Scientist: The target is a STAS domain-containing protein from Streptomyces: MENPTNAGTDQVLETNEPRFCVVPRTDRGISILRLSGDLDLTTVPLLMEAVNAAVHAEGRQRIVFDCTGLAFCDSSGLNFFLQLHKDADRTDGFVLAHVGTSFQGLLDLTGADQALTVTPDVDAALARLGPETI

The starting design is a 74-residue minibinder: SSWLRRILRNARERLRELLRRLAASGSGGEDVEIVREILDKFDNVDEDDDDEVIDILGKLQFVVQIAYRAARNQ

The predicted pose of the binder on its target:
Amino acid sequence: MENPTNAGTDQVLETNEPRFCVVPRTDRGISILRLSGDLDLTTVPLLMEAVNAAVHAEGRQRIVFDCTGLAFCDSSGLNFFLQLHKDADRTDGFVLAHVGTSFQGLLDLTGADQALTVTPDVDAALARLGPETI
Amino acid sequence: SSWLRRILRNARERLRELLRRLAASGSGGEDVEIVREILDKFDNVDEDDDDEVIDILGKLQFVVQIAYRAARNQ
Repeated sequence: MENPTNAGTDQVLETNEPRFCVVPRTDRGISILRLSGDLDLTTVPLLMEAVNAAVHAEGRQRIVFDCTGLAFCDSSGLNFFLQLHKDADRTDGFVLAHVGTSFQGLLDLTGADQALTVTPDVDAALARLGPETI
Repeated sequence: SSWLRRILRNARERLRELLRRLAASGSGGEDVEIVREILDKFDNVDEDDDDEVIDILGKLQFVVQIAYRAARNQ
């Protein structure tokens, strides 16, 4: 619920440390979205906005999700990546780099790594997506 | 879609395996109940409904720590 009563200072609860943040950059034509914090039902929309911005700017886009700072990822996060994979028209492919133990456990249990590409770091992800491949 | 059905079937088998491991270790409490409840949901999902499949796969978040503990006991 938005805070309809005189916002003022009460509306700035977000001025504390953000629960989730996406820092975009581009490297050799690939969008790298660095994720920090908790990816859950309330923060997935921020990730969606970052992906939409990346694909809008370039038309279609190859994406690396840099999970180095991702402290928590629940089912909403997994559902996001599975839906993104299912929607083959949205991106030119994407890779999850440097996933943490919690998210890796969910991937292992589901077997979703049979569909989602996971690499140990961003450099490996860029190599998998590299523009010089045939 | 065929890739989601493969993931679903793999996850279901892993849940069954987990339940067998918990039973073998003598675990009978909350962990068994959680896994059993989720496995029942997996048995009732419409495998042809991709959105329902993706949603049910998310229930596995409640099992991750149980699976981790069970693996250490084996």

Where do they meet?

Colleague: At a mostly helical site. From the binder's first helix, Trp3 rests against target Leu82, His85, Lys86 and Ala115, while Ile7, Ala11 and Arg14 line the target stretch from Asp108 to Ala112. The third helix places Ile54 by target Asn79, Leu82 and Gln83, and Gln61 by target Asp74 and Ser75. All the structures and binding effects here are predictions, not measurements.

Scientist: With that design as the template, what do Ile54→Phe and Gly58→Leu do?

Colleague: Together they are predicted to improve binding, and both enter the template. Phe54 keeps isoleucine's partners, reaches target Lys86 and adds a backbone hydrogen bond to Asn79. Leu58 covers target Ser75, Ser76 and Asn79, where glycine offered little. Fuller packing plausibly outweighs binder Asp51's lost polar contacts, though neither edit can be credited alone.

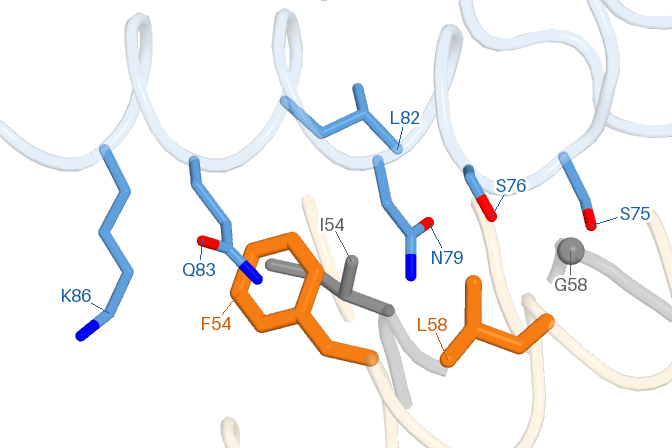
Ile54→Phe and Gly58→Leu, with old side chains gray, new ones orange, and target residues, including Ser75, Asn79 and Lys86, blue. These views use one predicted model apiece and draw its polar contacts as dashes; some don't hold up in repeat predictions, and the text doesn't count them.

Scientist: How about Arg14→Lys, Phe54→Gly and Gln61→Lys?

Colleague: That variant ranks far worse and has no reliable pose, so its contacts are unknown. Glycine removes the ring lying against the target helix, and the lysines put at risk hydrogen bonds to the target backbone at Asp108 and Ser75.

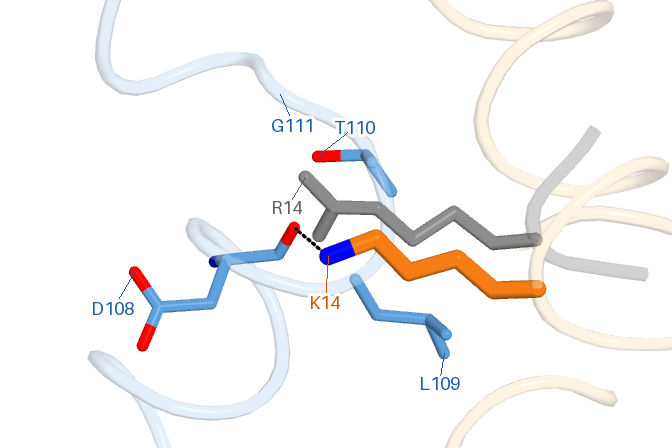
Arg14→Lys beside target Asp108, Leu109, Thr110 and Gly111.

Scientist: And Phe54→Trp alone?

Colleague: It is predicted to impair binding severely. Tryptophan meets target Ser75 and Asn79, giving up Leu82, Gln83 and Lys86, and the binder's first helix loses contacts too. The larger ring seems not to fit where phenylalanine sits.

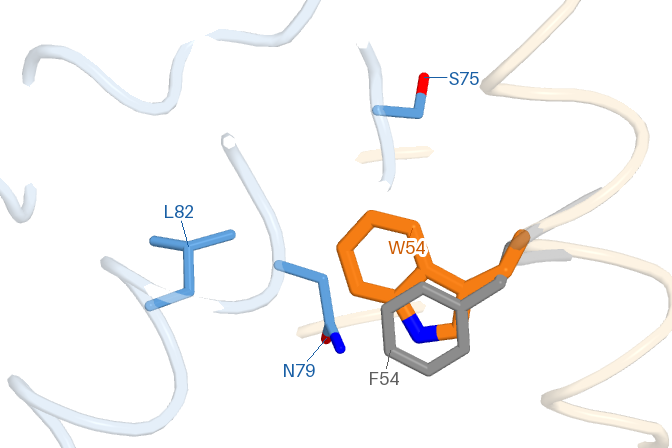
Phe54→Trp near target Ser75, Asn79 and Leu82, with the old binder laid onto the new pose.

Scientist: What happens with Trp3→Gln, Leu57→Ser and Gln61→His?

Colleague: The combination is predicted to be strongly deleterious, and no dependable complex emerges. Replacing the ring against target Leu82 and His85 with a polar group may be costly. Leu57 only grazes the target but could support the binder's fold, and histidine may not preserve Gln61's hydrogen bond.

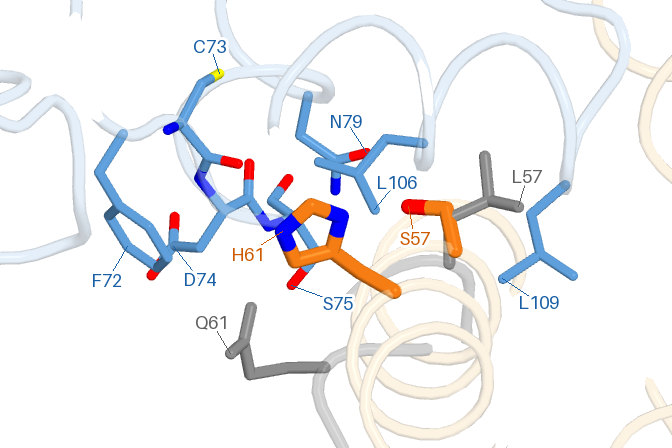
Gln61→His and Leu57→Ser near target Asp74, Ser75 and Asn79, with the variant laid onto the template's pose.

Scientist: What about Arg14→Lys, Phe54→Tyr and Leu58→Lys?

Colleague: These rank far worse, with the binder's placement uncertain. A hydroxyl at 54 and a charge at 58 may be hard to accommodate where nonpolar side chains cover target Asn79, but the edit at 14 could also contribute.

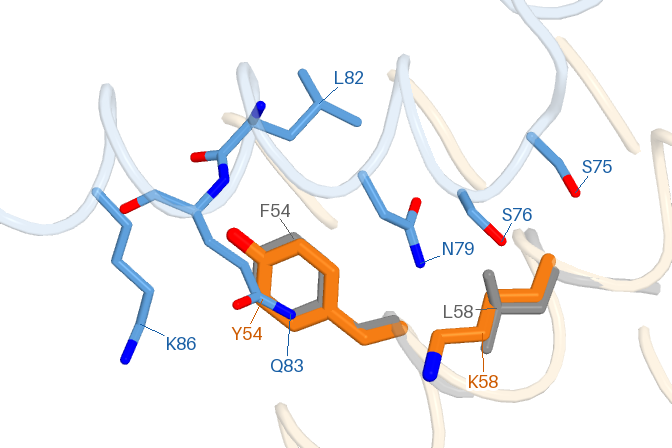
Phe54→Tyr and Leu58→Lys near target Ser75, Asn79 and Leu82, with the variant laid onto the template's pose.

Scientist: Suppose the edits are Trp3→Met, Ile7→Val and Arg14→Lys.

Colleague: They are predicted to be very harmful, leaving no trustworthy pose. All shrink first-helix side chains that touch the target: Trp3 and Ile7 around target Leu82, Arg14 at target Asp108 and Leu109. Their separate effects can't be read from this variant.

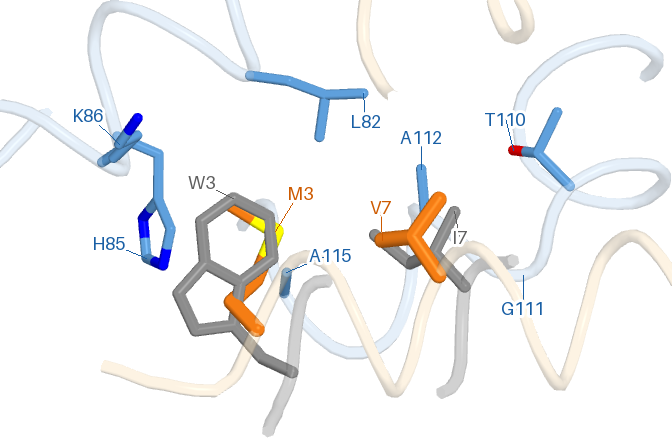
Trp3→Met and Ile7→Val beside target Leu82, His85, Ala112 and Ala115.

Scientist: What does Ile7→Val do by itself?

Colleague: It ranks worse. Isoleucine nestles against target Leu82 and Ala112, whereas valine, one carbon smaller, only brushes Thr110 and Ala112. That suggests this hydrophobic patch needs the extra reach.

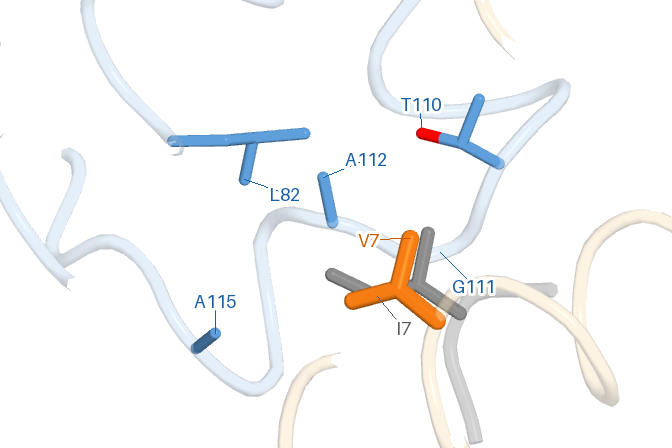
Ile7→Val with target Leu82, Thr110 and Ala112.

Scientist: And Leu58→Trp?

Colleague: That is predicted to impair binding. Tryptophan gains a hydrogen bond to target Ser76 but loses leucine's packing against Asn79. Binder Gln61 also leaves target Asp74 and bonds to Ser75's side chain instead of its backbone. The bulk may disturb more than the new bond repays.

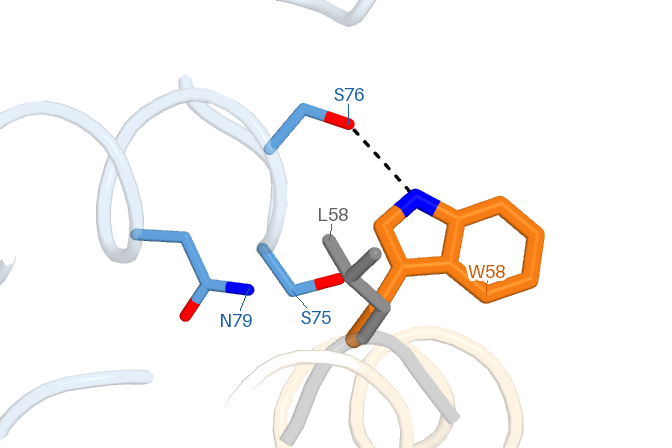
Leu58→Trp with target Ser75, Ser76 and Asn79.

Scientist: How does Gln61→Asp fare?

Colleague: It is predicted to be beneficial and joins the template. Aspartate keeps the hydrogen bond to target Ser75's backbone, adds one to its hydroxyl and packs against it. Target Asp74 is close and also negative, but the short side chain's fit to the serine apparently outweighs the repulsion.

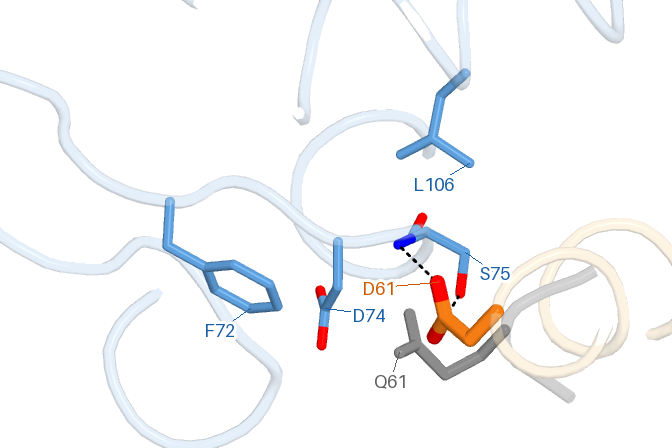
Gln61→Asp with target Phe72, Asp74, Ser75 and Leu106.

Scientist: What of Ile7→Val with Val64→Asn?

Colleague: The pair ranks far worse. Val7 again loses target Leu82. Asn64 touches target Gly105 and Leu109 as well as valine's partner Leu106, but a polar amide among leucines probably sheds water without compensation. More contact need not mean a better match.

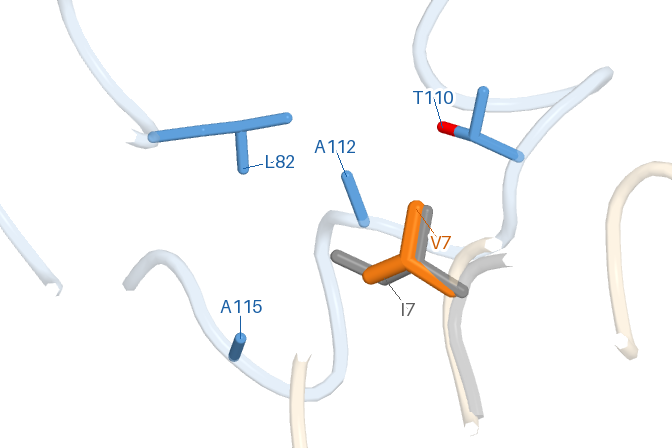
Ile7→Val beside target Leu82, Thr110, Ala112 and Ala115.

Scientist: And Arg6→Gln, Leu57→Gln and Leu58→Asp?

Colleague: They are predicted to be highly deleterious, with no settled pose. Arg6 and Leu57 have only glancing target contacts, while Leu58 lies against target Ser75 and Ser76. Making both leucines polar could weaken the interface and the binder's own packing.

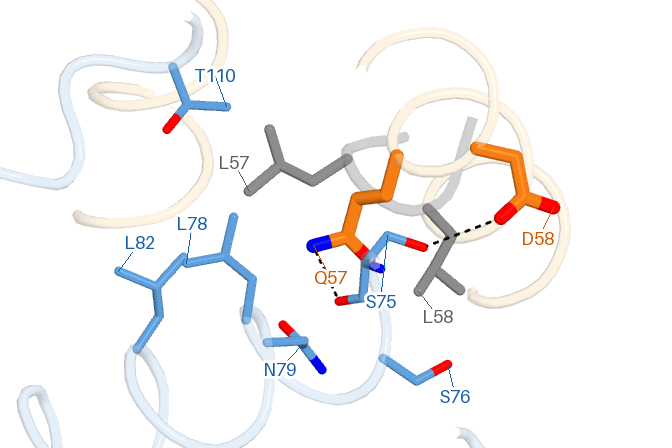
Leu57→Gln and Leu58→Asp near target Ser75, Ser76, Asn79 and Leu82.

Scientist: What comes of Trp3→Ser, Asn10→Trp and Asp61→Val?

Colleague: This variant ranks far worse and can't be placed reliably. Serine lacks Trp3's broad packing surface, valine's side chain cannot hydrogen-bond to target Ser75, and Trp10 adds bulk near target Gly111. Any of these might matter.

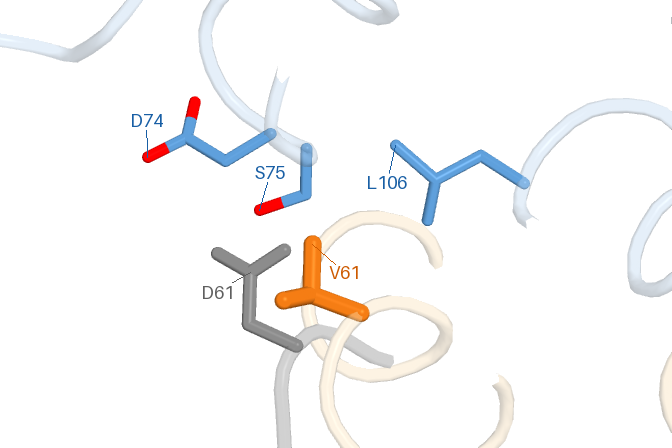
Asp61→Val near target Asp74, Ser75 and Leu106, with the variant laid onto the template's pose.

Scientist: How about Asn10→His and Tyr68→Arg?

Colleague: They are predicted to be roughly neutral, so the template stays. Where asparagine makes only faint contact, His10 lies against target Thr110 and Gly111 and hydrogen-bonds to Gln114 and the Asp108 backbone. Neither residue at 68 engages the target steadily. The contacts don't explain why nothing is gained.

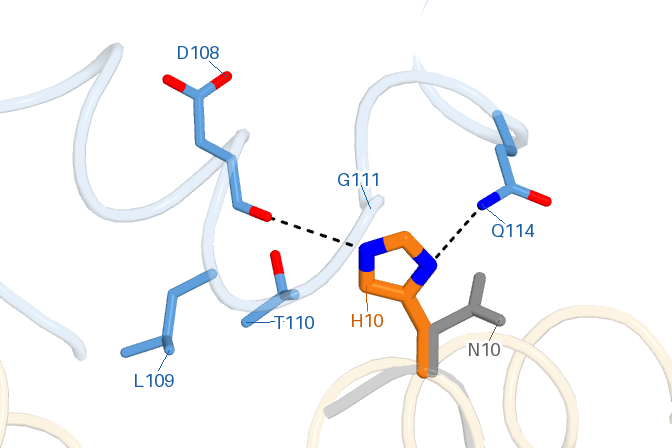
Asn10→His with target Asp108, Thr110, Gly111 and Gln114.

Scientist: And Trp3→Gln with Phe54→Ser?

Colleague: Those are predicted to impair binding greatly, and the pose is unresolved. Both original rings press on target Leu82 and Lys86, so smaller polar replacements probably uncover that patch from both helices at once.

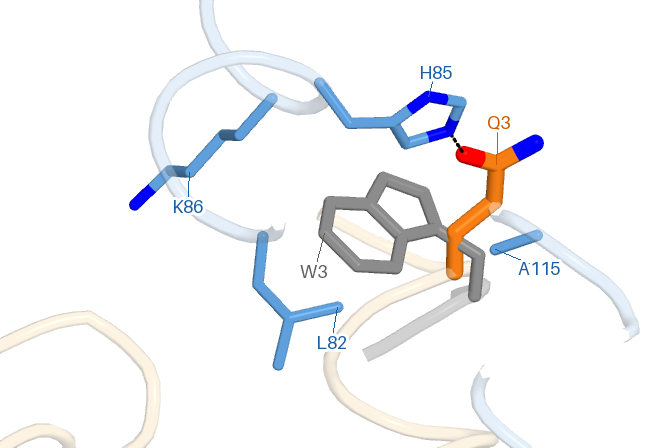
Trp3→Gln with target Leu82, His85, Lys86 and Ala115.

Scientist: What about Ile7→Val with Leu57→Asn?

Colleague: That ranks far worse, without a credible pose. Valine alone is already unfavorable on an earlier template, and asparagine may add to the damage. Each polar replacement of Leu57 so far accompanies a large drop, hinting at a structural role, though none is isolated.

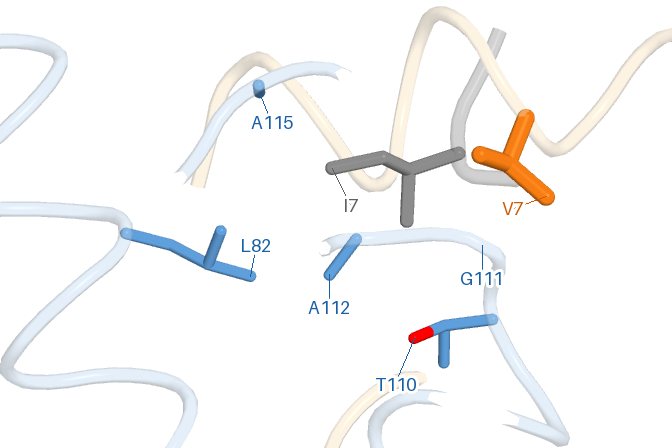
Ile7→Val near target Leu82, Thr110 and Ala112, with the variant laid onto the template's pose.

Scientist: What do Trp3→Met, Asn10→His and Tyr68→Arg give?

Colleague: They are predicted to be helpful, and the template takes all three. Met3 retains tryptophan's partners, target Leu82, His85, Lys86 and Ala115. His10 bonds to target Asp108's backbone, Arg68 skims target Thr101 and Ser102, and binder Val63 picks up target Leu109. Since the other two edits are neutral as a pair, methionine appears to tip the balance in their company, perhaps because a flexible hydrophobic chain settles more easily. Its earlier poor showing comes alongside Val7 and Lys14.

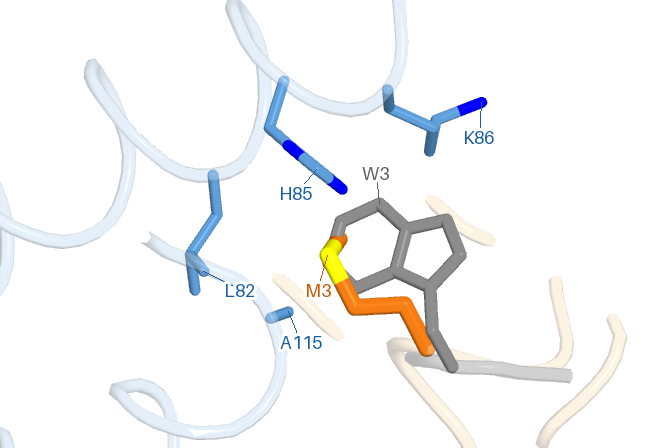
Trp3→Met with target Leu82, His85, Lys86 and Ala115.

Scientist: And Arg6→Gln alone?

Colleague: It is predicted to be harmless but brings no gain, so it isn't kept. Neither side chain holds a lasting target contact, which fits that indifference.

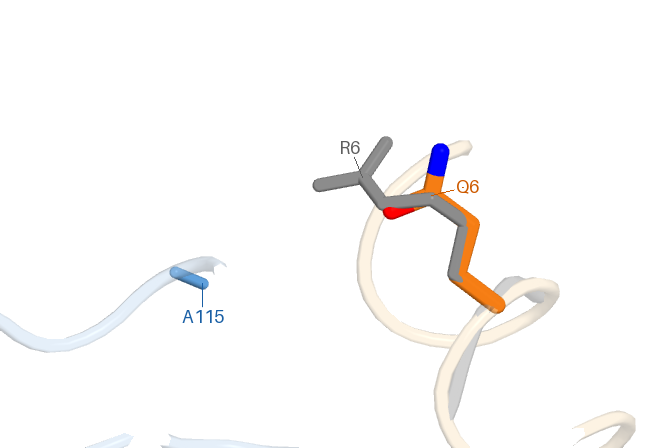
Arg6→Gln with target Ala115.

Scientist: How do Ala11→Leu, Arg14→Phe and Arg68→Trp fare?

Colleague: They rank far worse. Leu11 gains packing against target Leu109 and Thr110, Phe14 keeps arginine's contact with Leu109, and Trp68 finds no steady partner. Meanwhile binder His10 loses its hydrogen bond, and Asp61 and Val63 lose packing against target Ser75 and Leu109, respectively. Added bulk may shift the helices, though no single edit can be blamed.

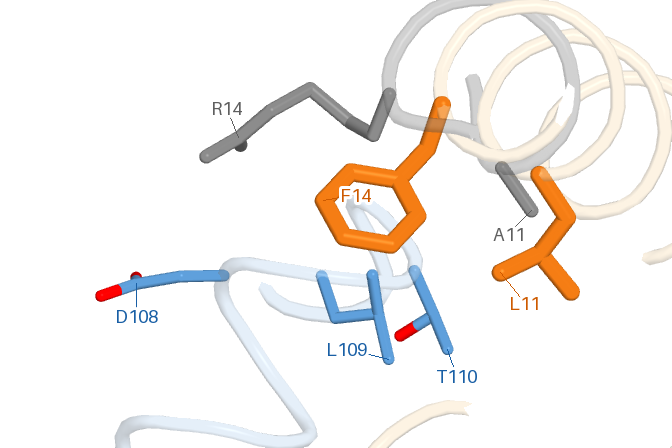
Arg14→Phe and Ala11→Leu with target Asp108, Leu109 and Thr110.

Scientist: Which design is best overall?

Colleague: The one carrying Trp3→Met, Asn10→His, Ile54→Phe, Gly58→Leu, Gln61→Asp and Tyr68→Arg. It ranks far better than the start, and its interface is confidently predicted. Its sequence is: SSMLRRILRHARERLRELLRRLAASGSGGEDVEIVREILDKFDNVDEDDDDEVFDILLKLDFVVQIARRAARNQ

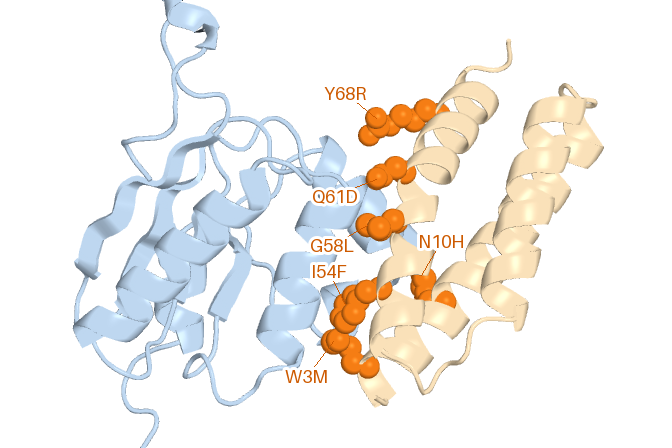
The whole final complex, with the target pale blue, the binder pale orange and side chains that differ from the start as orange spheres.

Scientist: So what does this target want from a binder?

Colleague: The predictions favor well-sized hydrophobic side chains around target Leu82: methionine at binder position 3, isoleucine at 7 and phenylalanine at 54. At target Ser75, they favor leucine at 58 for packing and aspartate at 61 for hydrogen bonding. Binder Arg14, Leu60, Val63 and Val64 cover the target's Leu106 and Leu109 patch. His10 and Arg68 are compatible without a demonstrated benefit of their own, and position 6 tolerates glutamine.

They disfavor shortening Ile7 to valine and putting tryptophan at 54 or 58. Less certainly, because those edits come in groups, they argue against polar replacements at 3, 54, 57, 58 and 64, replacing Arg14, and adding bulk at 11.